Scientist: The target is a GIY-YIG domain-containing protein from Paracoccus: MNLPDALCRDGTNPSQPGIYVWYVDGTPFYVGQCNSIGKRRRQYVRNITNLHAGAPYRKSKPGGYRHIHKALAAALTCGATIELHFVHNEPVKAERNKAERWWQHELSLRGKP

The starting design is a 69-residue minibinder: DEDDEDGGDSLFRLGFLSNPKRRKFVLKRLPKHLQKLFKKGKNPKSPKDDFLYSVYMFKAIAQYLKENQ

Folding the sequences together gives this model.
């Protein structure tokens, strides 16, 4: 019952900031960015574990779990195949924000012209 | 705050639901009291309702995948 290790696509360096994508049963569900994919994955593991245990997200925001947290938790419960892909490095924050939006658009995960 | 979050949570951030046909499919399969929240892209405030929302939403997504594979 664990989230998968990140699959680092060709040319990526997991020790540098970049863009990641969660897939559920081969369908992209979410694009995000991180300073460290290892740390970001551990944050997801913590959130999913706590969600399954019925714990609040935060003391100040007990219902703060995001839709992706809920989707991954449900997918694990149902035995769906989950993948985490680290797809692009971009160490400059402003450029990483642009890359995140580009990946969201390219995967049809955010509307734009 | 301990998480690196990329902004707020919205329906479009779970990218599966950025497609209007997928949203409409999911909407039709939610209990009526959750449909309003779904249309607004909001989460329920109570933990009980939040859990029920997540269960119904994922079941609708799973049904969509079953019918569109």
């Amino acid at each position: 019952m664990n989230l998968p290790d990140a699959l680092c696509r060709d040319g990526t360096n997991p020790s540098q900031p970049g863009i990641y994508v969660w897939y559920v049963d081969g369908t992209p569900f979410y694009v995000g960015q991180c300073n460290s994919i290892g740390k970001r994955r551990r944050q997801y593991v913590r959130n999913i574990t706590n969600l399954h245990a019925g714990a609040p997200y935060r003391k100040s925001k007990p219902g703060g779990y995001r839709h992706i947290h809920k989707a991954l938790a449900a997918a694990l419960t149902c035995g769906a195949t989950i993948e985490l892909h680290f797809v692009h490095n971009e160490p400059v924050k402003a450029e990483r924000n642009k890359a995140e939006r580009w990946w969201q658009h390219e995967l049809s995960l955010r509307g734009k012209p | 705050d301990e998480d690196d979050e990329d902004g707020g949570d919205s329906l479009f951030r779970l990218g599966f639901l950025s497609n209007p046909k997928r949203r409409k499919f999911v909407l039709k399969r939610l209990p009526k009291h959750l449909q309003k929240l779904f249309k607004k892209g909001k989460n329920p405030k109570s933990p009980k309702d939040d859990f029920l929302y997540s269960v119904y939403m994922f079941k609708a997504i799973a049904q969509y995948l079953k019918e569109n594979q």

How does it sit?

Colleague: All structures and outcomes here are computed, with no experiment behind them. The binder's acidic N-terminal loop meets target Arg40, Arg46 and Arg58, and its Arg13 pairs with target Glu100. Its third helix lies along target His67, Lys70 and Ala74, reaching Phe29.

Scientist: What does the binder mutation p.Asp1Glu do?

Colleague: It is predicted to be neutral. Binder Asp1 only grazes target Arg58, so there seems little to lose, though the variant cannot be placed reliably. The parent sequence, our best so far, stays.

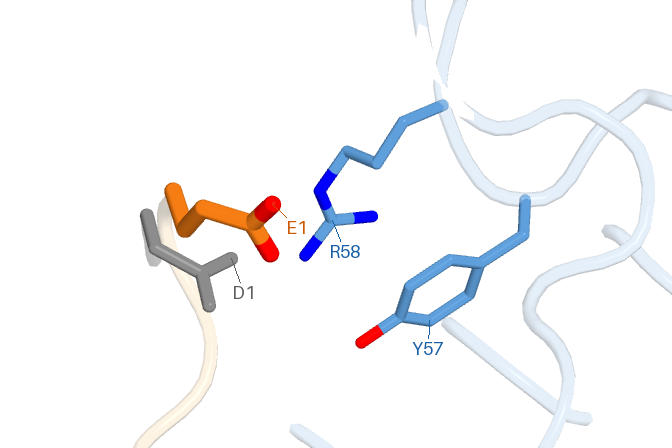
Binder p.Asp1Glu near target Tyr57 and Arg58, with the old side chain gray, the new orange and target residues blue. Each close-up shows one of several predicted models, with close polar atoms joined by dashes; the discussion ignores those that don't recur across predictions.

Scientist: And p.Leu11Asn?

Colleague: Predicted affinity is about the same, and it isn't kept. This loop position trades a glancing contact with target His67 for equally faint ones with Glu100, Gln104 and Arg110. The pose shifts, bringing binder Arg13 against target His67.

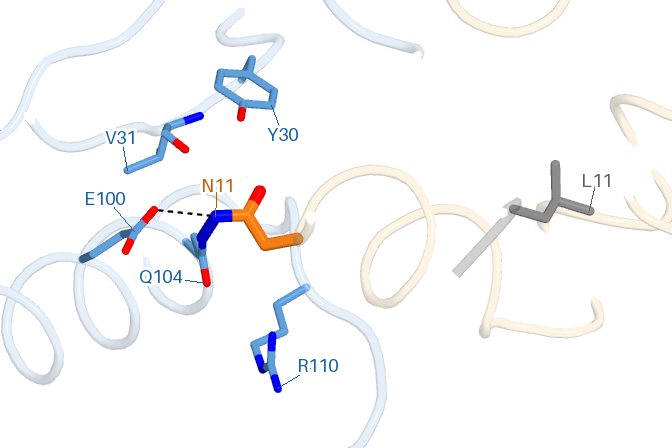
Binder p.Leu11Asn near target Glu100, Gln104 and Arg110, with the old binder overlaid on the new pose.

Scientist: What about p.Gly15Leu with p.Phe58Ile?

Colleague: The pair is expected to hurt and is dropped. Binder Gly15, in the loop, brushes target Phe29, while helical Phe58 rests on target Ala74, Ala75 and Cys78. The variant has no dependable pose, and this round cannot separate the mutations.

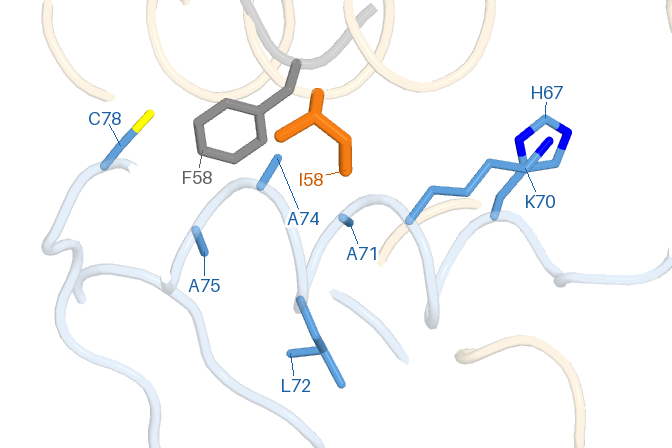
Binder p.Phe58Ile, overlaid on the earlier pose, near target Ala74, Ala75 and Cys78.

Scientist: How does p.Gly8Asp fare?

Colleague: It is predicted to be neutral, so the parent sequence stands. A faint loop contact with target Arg66 becomes a backbone hydrogen bond, but the added charge forms no salt bridge.

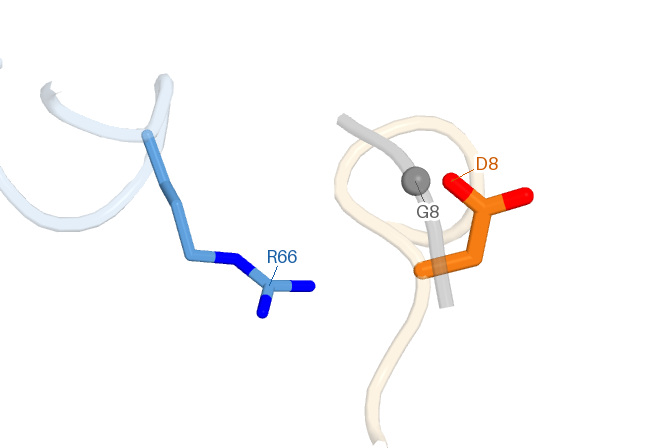
Binder p.Gly8Asp beside target Arg66.

Scientist: And p.Ser18Gly?

Colleague: It is expected neither to help nor to hurt, and isn't retained. The loop serine only skims target Leu109 and Arg110, which may be why it is dispensable. Glycine makes no lasting contact in the shifted pose.

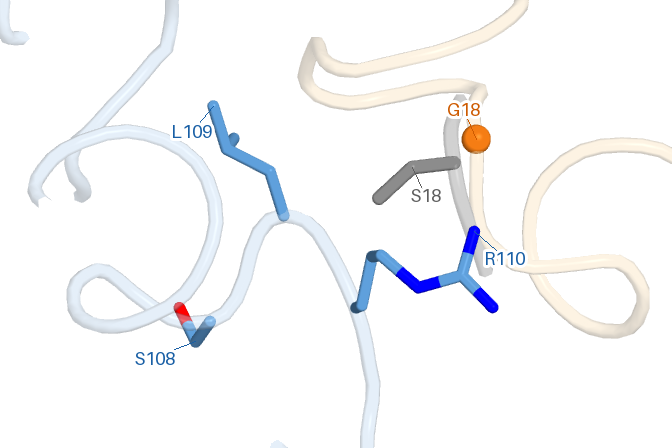
Binder p.Ser18Gly near target Ser108, Leu109 and Arg110.

Scientist: What of p.Asp50Ser with p.Ser54Arg?

Colleague: Together they are predicted to weaken binding. Both original helix residues touch target Lys70, Asp50 through a salt bridge. Removing an acid and adding a positive charge beside lysine is plausibly unfavorable, though the new pose is too uncertain to confirm that.

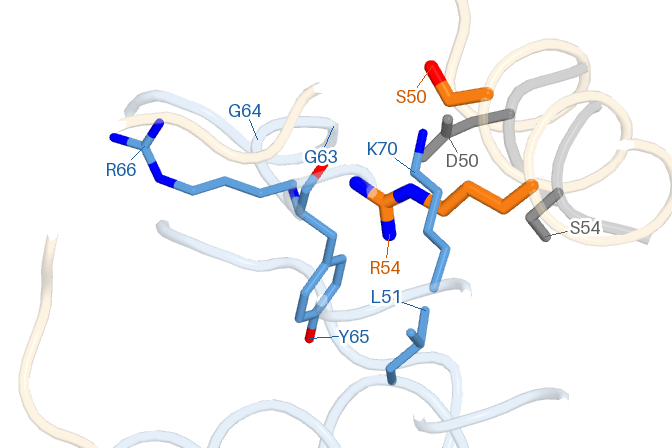
Binder p.Asp50Ser and p.Ser54Arg, overlaid on the earlier pose, near target Arg66 and Lys70.

Scientist: And p.Val55Phe with p.Met57Phe?

Colleague: Predicted affinity is much higher, and this becomes the parent sequence. In the third helix, Met57 hardly reaches target His67, whereas Phe57 presses against both His67 and Lys70. Binder position 55 has no steady contact either way. The broad aromatic ring may cover that surface better, but neither mutation is tested alone. The pose also shifts: binder Asp3 gains a salt bridge to target Arg40, and binder Phe58 leaves target Ala75 and Cys78.

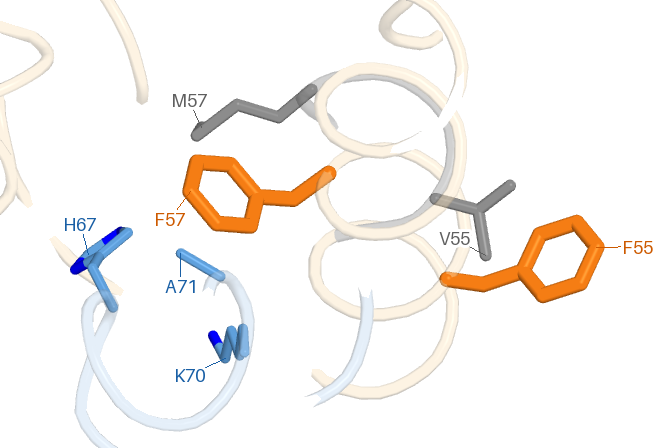
Binder p.Val55Phe and p.Met57Phe with target His67, Lys70 and Ala71.

Scientist: What about p.Arg13Met with p.Gly15Leu?

Colleague: They are predicted to be strongly deleterious. In the parent sequence, Arg13 lies against target Tyr30 and pairs with Glu100, while binder Gly15 makes a backbone-to-backbone hydrogen bond with target Phe29. Methionine cannot form that salt bridge, and leucine may crowd the loop, but no reliable pose shows which matters.

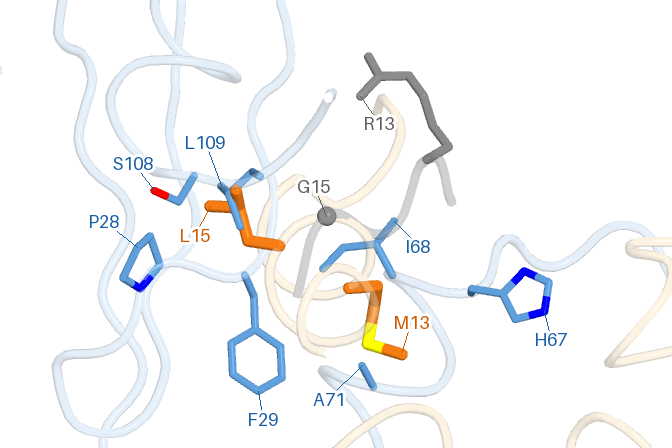
Binder p.Arg13Met and p.Gly15Leu, overlaid on the earlier pose, near target Phe29 and His67.

Scientist: And p.Gly15Leu with p.Ile61Val?

Colleague: Predicted affinity is far lower. Besides altering that glycine, this shortens helical Ile61, which sits against target Ala71 and Ala74. Either could contribute, and the variant's placement is uncertain.

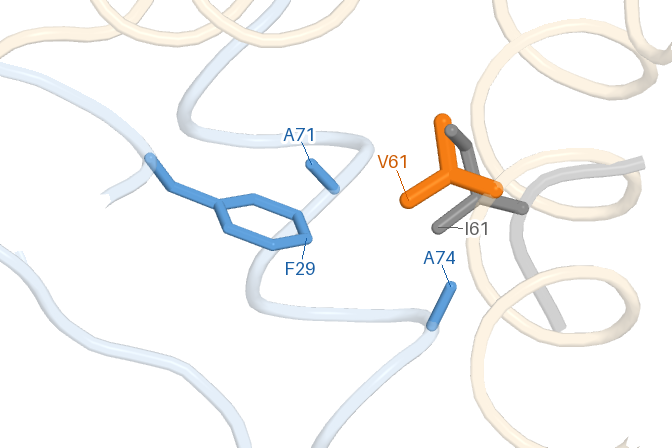
Binder p.Ile61Val, overlaid on the earlier pose, near target Phe29, Ala71 and Ala74.

Scientist: What does p.Ile61Thr do?

Colleague: It is predicted to impair binding severely. Threonine loses the contacts with target Ala71 and Ala74, the pose moves, and some of the binder's N-terminal contacts go too. A smaller, polar side chain probably suits those alanine methyl groups poorly.

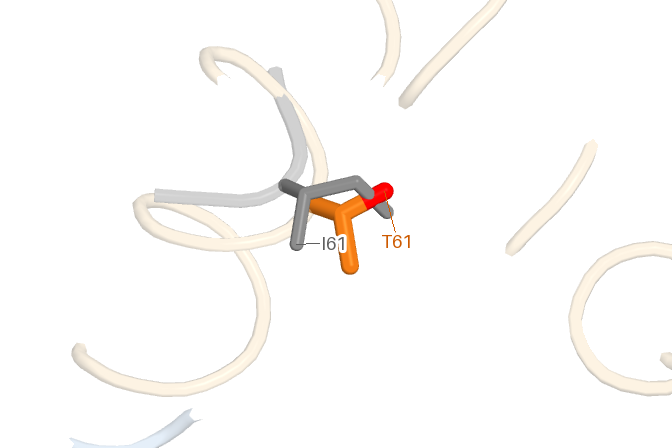
Binder p.Ile61Thr, with the old binder overlaid on the new pose.

Scientist: How about p.Glu5Ile with p.Asp6Phe?

Colleague: That is expected to hurt. In the loop, Glu5 hydrogen-bonds to target Asn35 and Lys93, while Asp6 bonds to target Tyr20 and Tyr30 and forms salt bridges with Arg40 and Arg66. Afterwards, Ile5 merely grazes target Lys93 and Phe6 leans on target Asn97. Hydrophobic side chains apparently cannot replace that polar network.

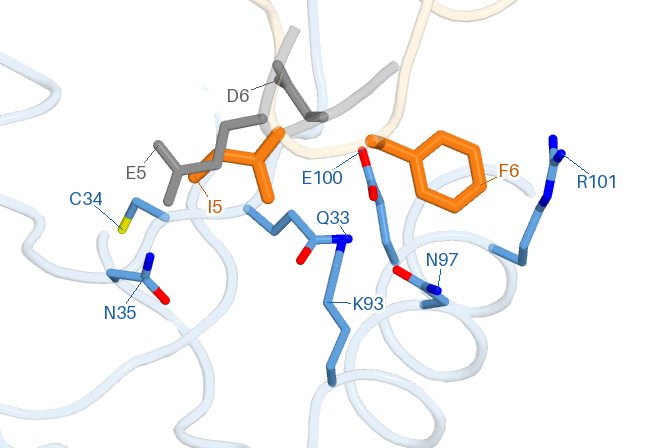
Binder p.Glu5Ile and p.Asp6Phe near target Asn35, Lys93 and Asn97.

Scientist: And p.Glu2Asp with p.Phe57Met?

Colleague: These are predicted to weaken binding greatly. Binder Asp2 keeps the loop's contact with target Gln43 and adds a backbone hydrogen bond to Arg40, but Met57 only skims target His67 and Lys70. That points toward the lost ring, without isolating it.

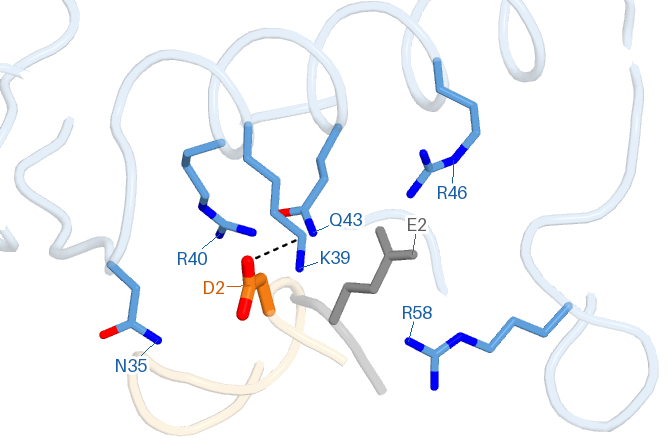
Binder p.Glu2Asp near target Arg40 and Gln43.

Scientist: What about p.Ile61Val alone?

Colleague: Predicted affinity is much lower. No trustworthy pose emerges, but valine is nonpolar too, so reaching target Ala71 and Ala74 may take isoleucine's extra carbon. That fits threonine as well, and means the earlier pairing need not owe its loss to p.Gly15Leu.

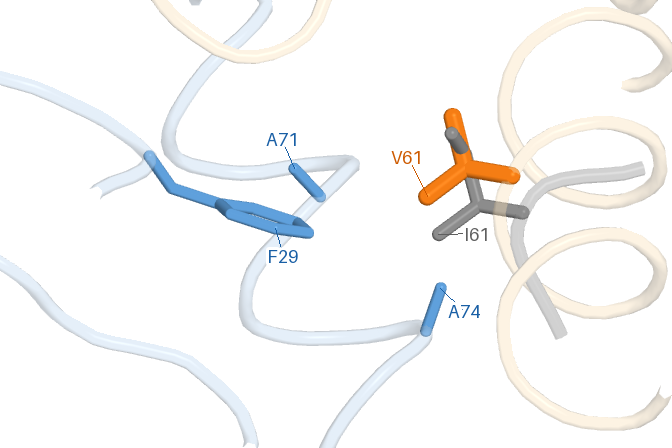
Binder p.Ile61Val near target Phe29, Ala71 and Ala74.

Scientist: And p.Gly15Phe with p.Arg22His?

Colleague: The combination is expected to hurt badly. Binder Arg22, in the first helix, scarcely meets target Thr27, so I suspect the bulk at Gly15, whose backbone bonds to target Phe29. However, the pose is unresolved and that glycine never changes alone.

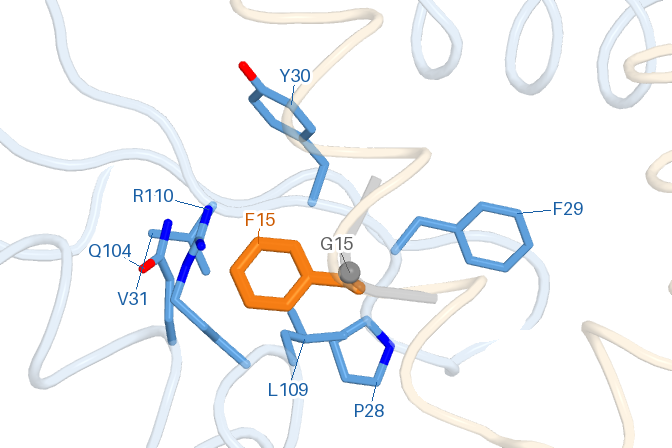
Binder p.Gly15Phe, overlaid on the earlier pose, near target Pro28, Phe29 and Tyr30.

Scientist: What about p.Phe58Ile alone?

Colleague: It is predicted to improve binding greatly, and joins Phe55 and Phe57 in the parent sequence. Phe58 lies on target Ala73, Ala74 and Thr77, whereas Ile58 meets target Lys70 and Ala74, perhaps seating the helix more snugly. Binder Glu5 also relocates to target Tyr20, Tyr30 and Arg40. The earlier loss involving this mutation could reflect either the accompanying p.Gly15Leu or the different parent sequence.

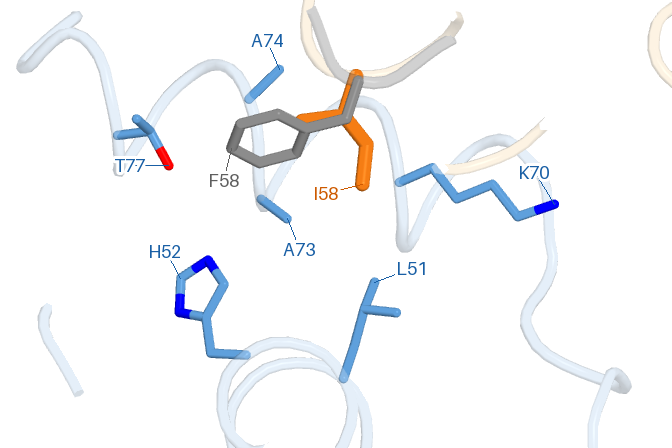
Binder p.Phe58Ile near target Lys70, Ala73, Ala74 and Thr77.

Scientist: And p.Glu5Asp with p.Phe16Leu?

Colleague: They are predicted to be highly deleterious and aren't kept. Binder Glu5 hydrogen-bonds to target Tyr20 and Tyr30 and pairs with Arg40. Further along the loop, Phe16 covers target Thr27 and Phe29 and bonds to the latter's backbone. Both replacements are smaller and may fall short, though there is no reliable pose to tell their effects apart.

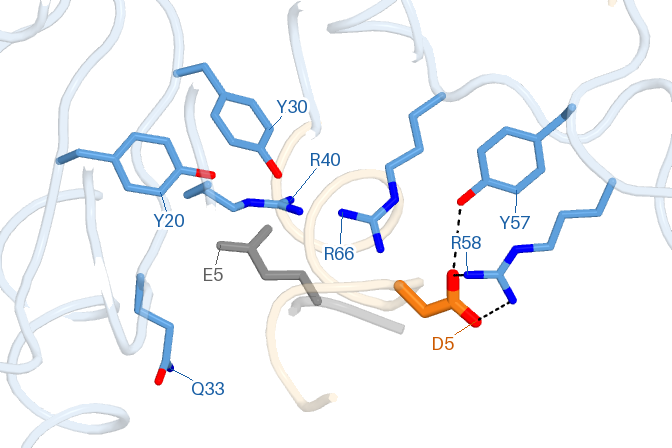
Binder p.Glu5Asp near target Tyr20, Tyr30 and Arg40.

Scientist: Which design comes out best?

Colleague: The one carrying p.Val55Phe, p.Met57Phe and p.Phe58Ile: DEDDEDGGDSLFRLGFLSNPKRRKFVLKRLPKHLQKLFKKGKNPKSPKDDFLYSFYFIKAIAQYLKENQ

Its predicted affinity is far higher than the starting design's, and its interface is confidently modelled.

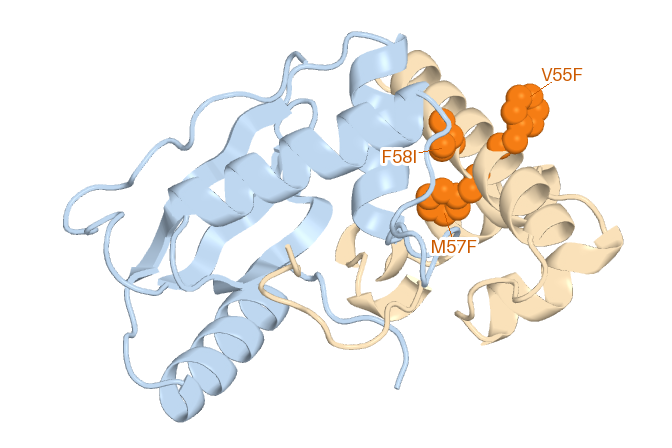
The final complex, with the target pale blue, the binder pale orange and side chains differing from the start as orange spheres.

Scientist: What does this target want from a binder?

Colleague: The predictions favor a helix with carefully sized nonpolar side chains: aromatic Phe57 against target His67 and Lys70, branched Ile58 against target Lys70 and Ala74, and Ile61 on target Ala74. Single mutations support the two isoleucines, while the case for Phe57 rests on pairs, and Phe55 has no demonstrated role.

They also favor a loop offering acidic Glu5 to target Tyr20, Tyr30 and Arg40, basic Arg13 to target Glu100, and small Gly15 with aromatic Phe16 along target Phe29. These preferences are inferred from contacts and paired mutations. Binder positions 1, 8, 11 and 18 tolerate the substitutions tried.

The predictions argue against shrinking binder Ile61 and, less directly, against enlarging Gly15, making positions 5 and 6 hydrophobic, or trading negative for positive charge beside target Lys70.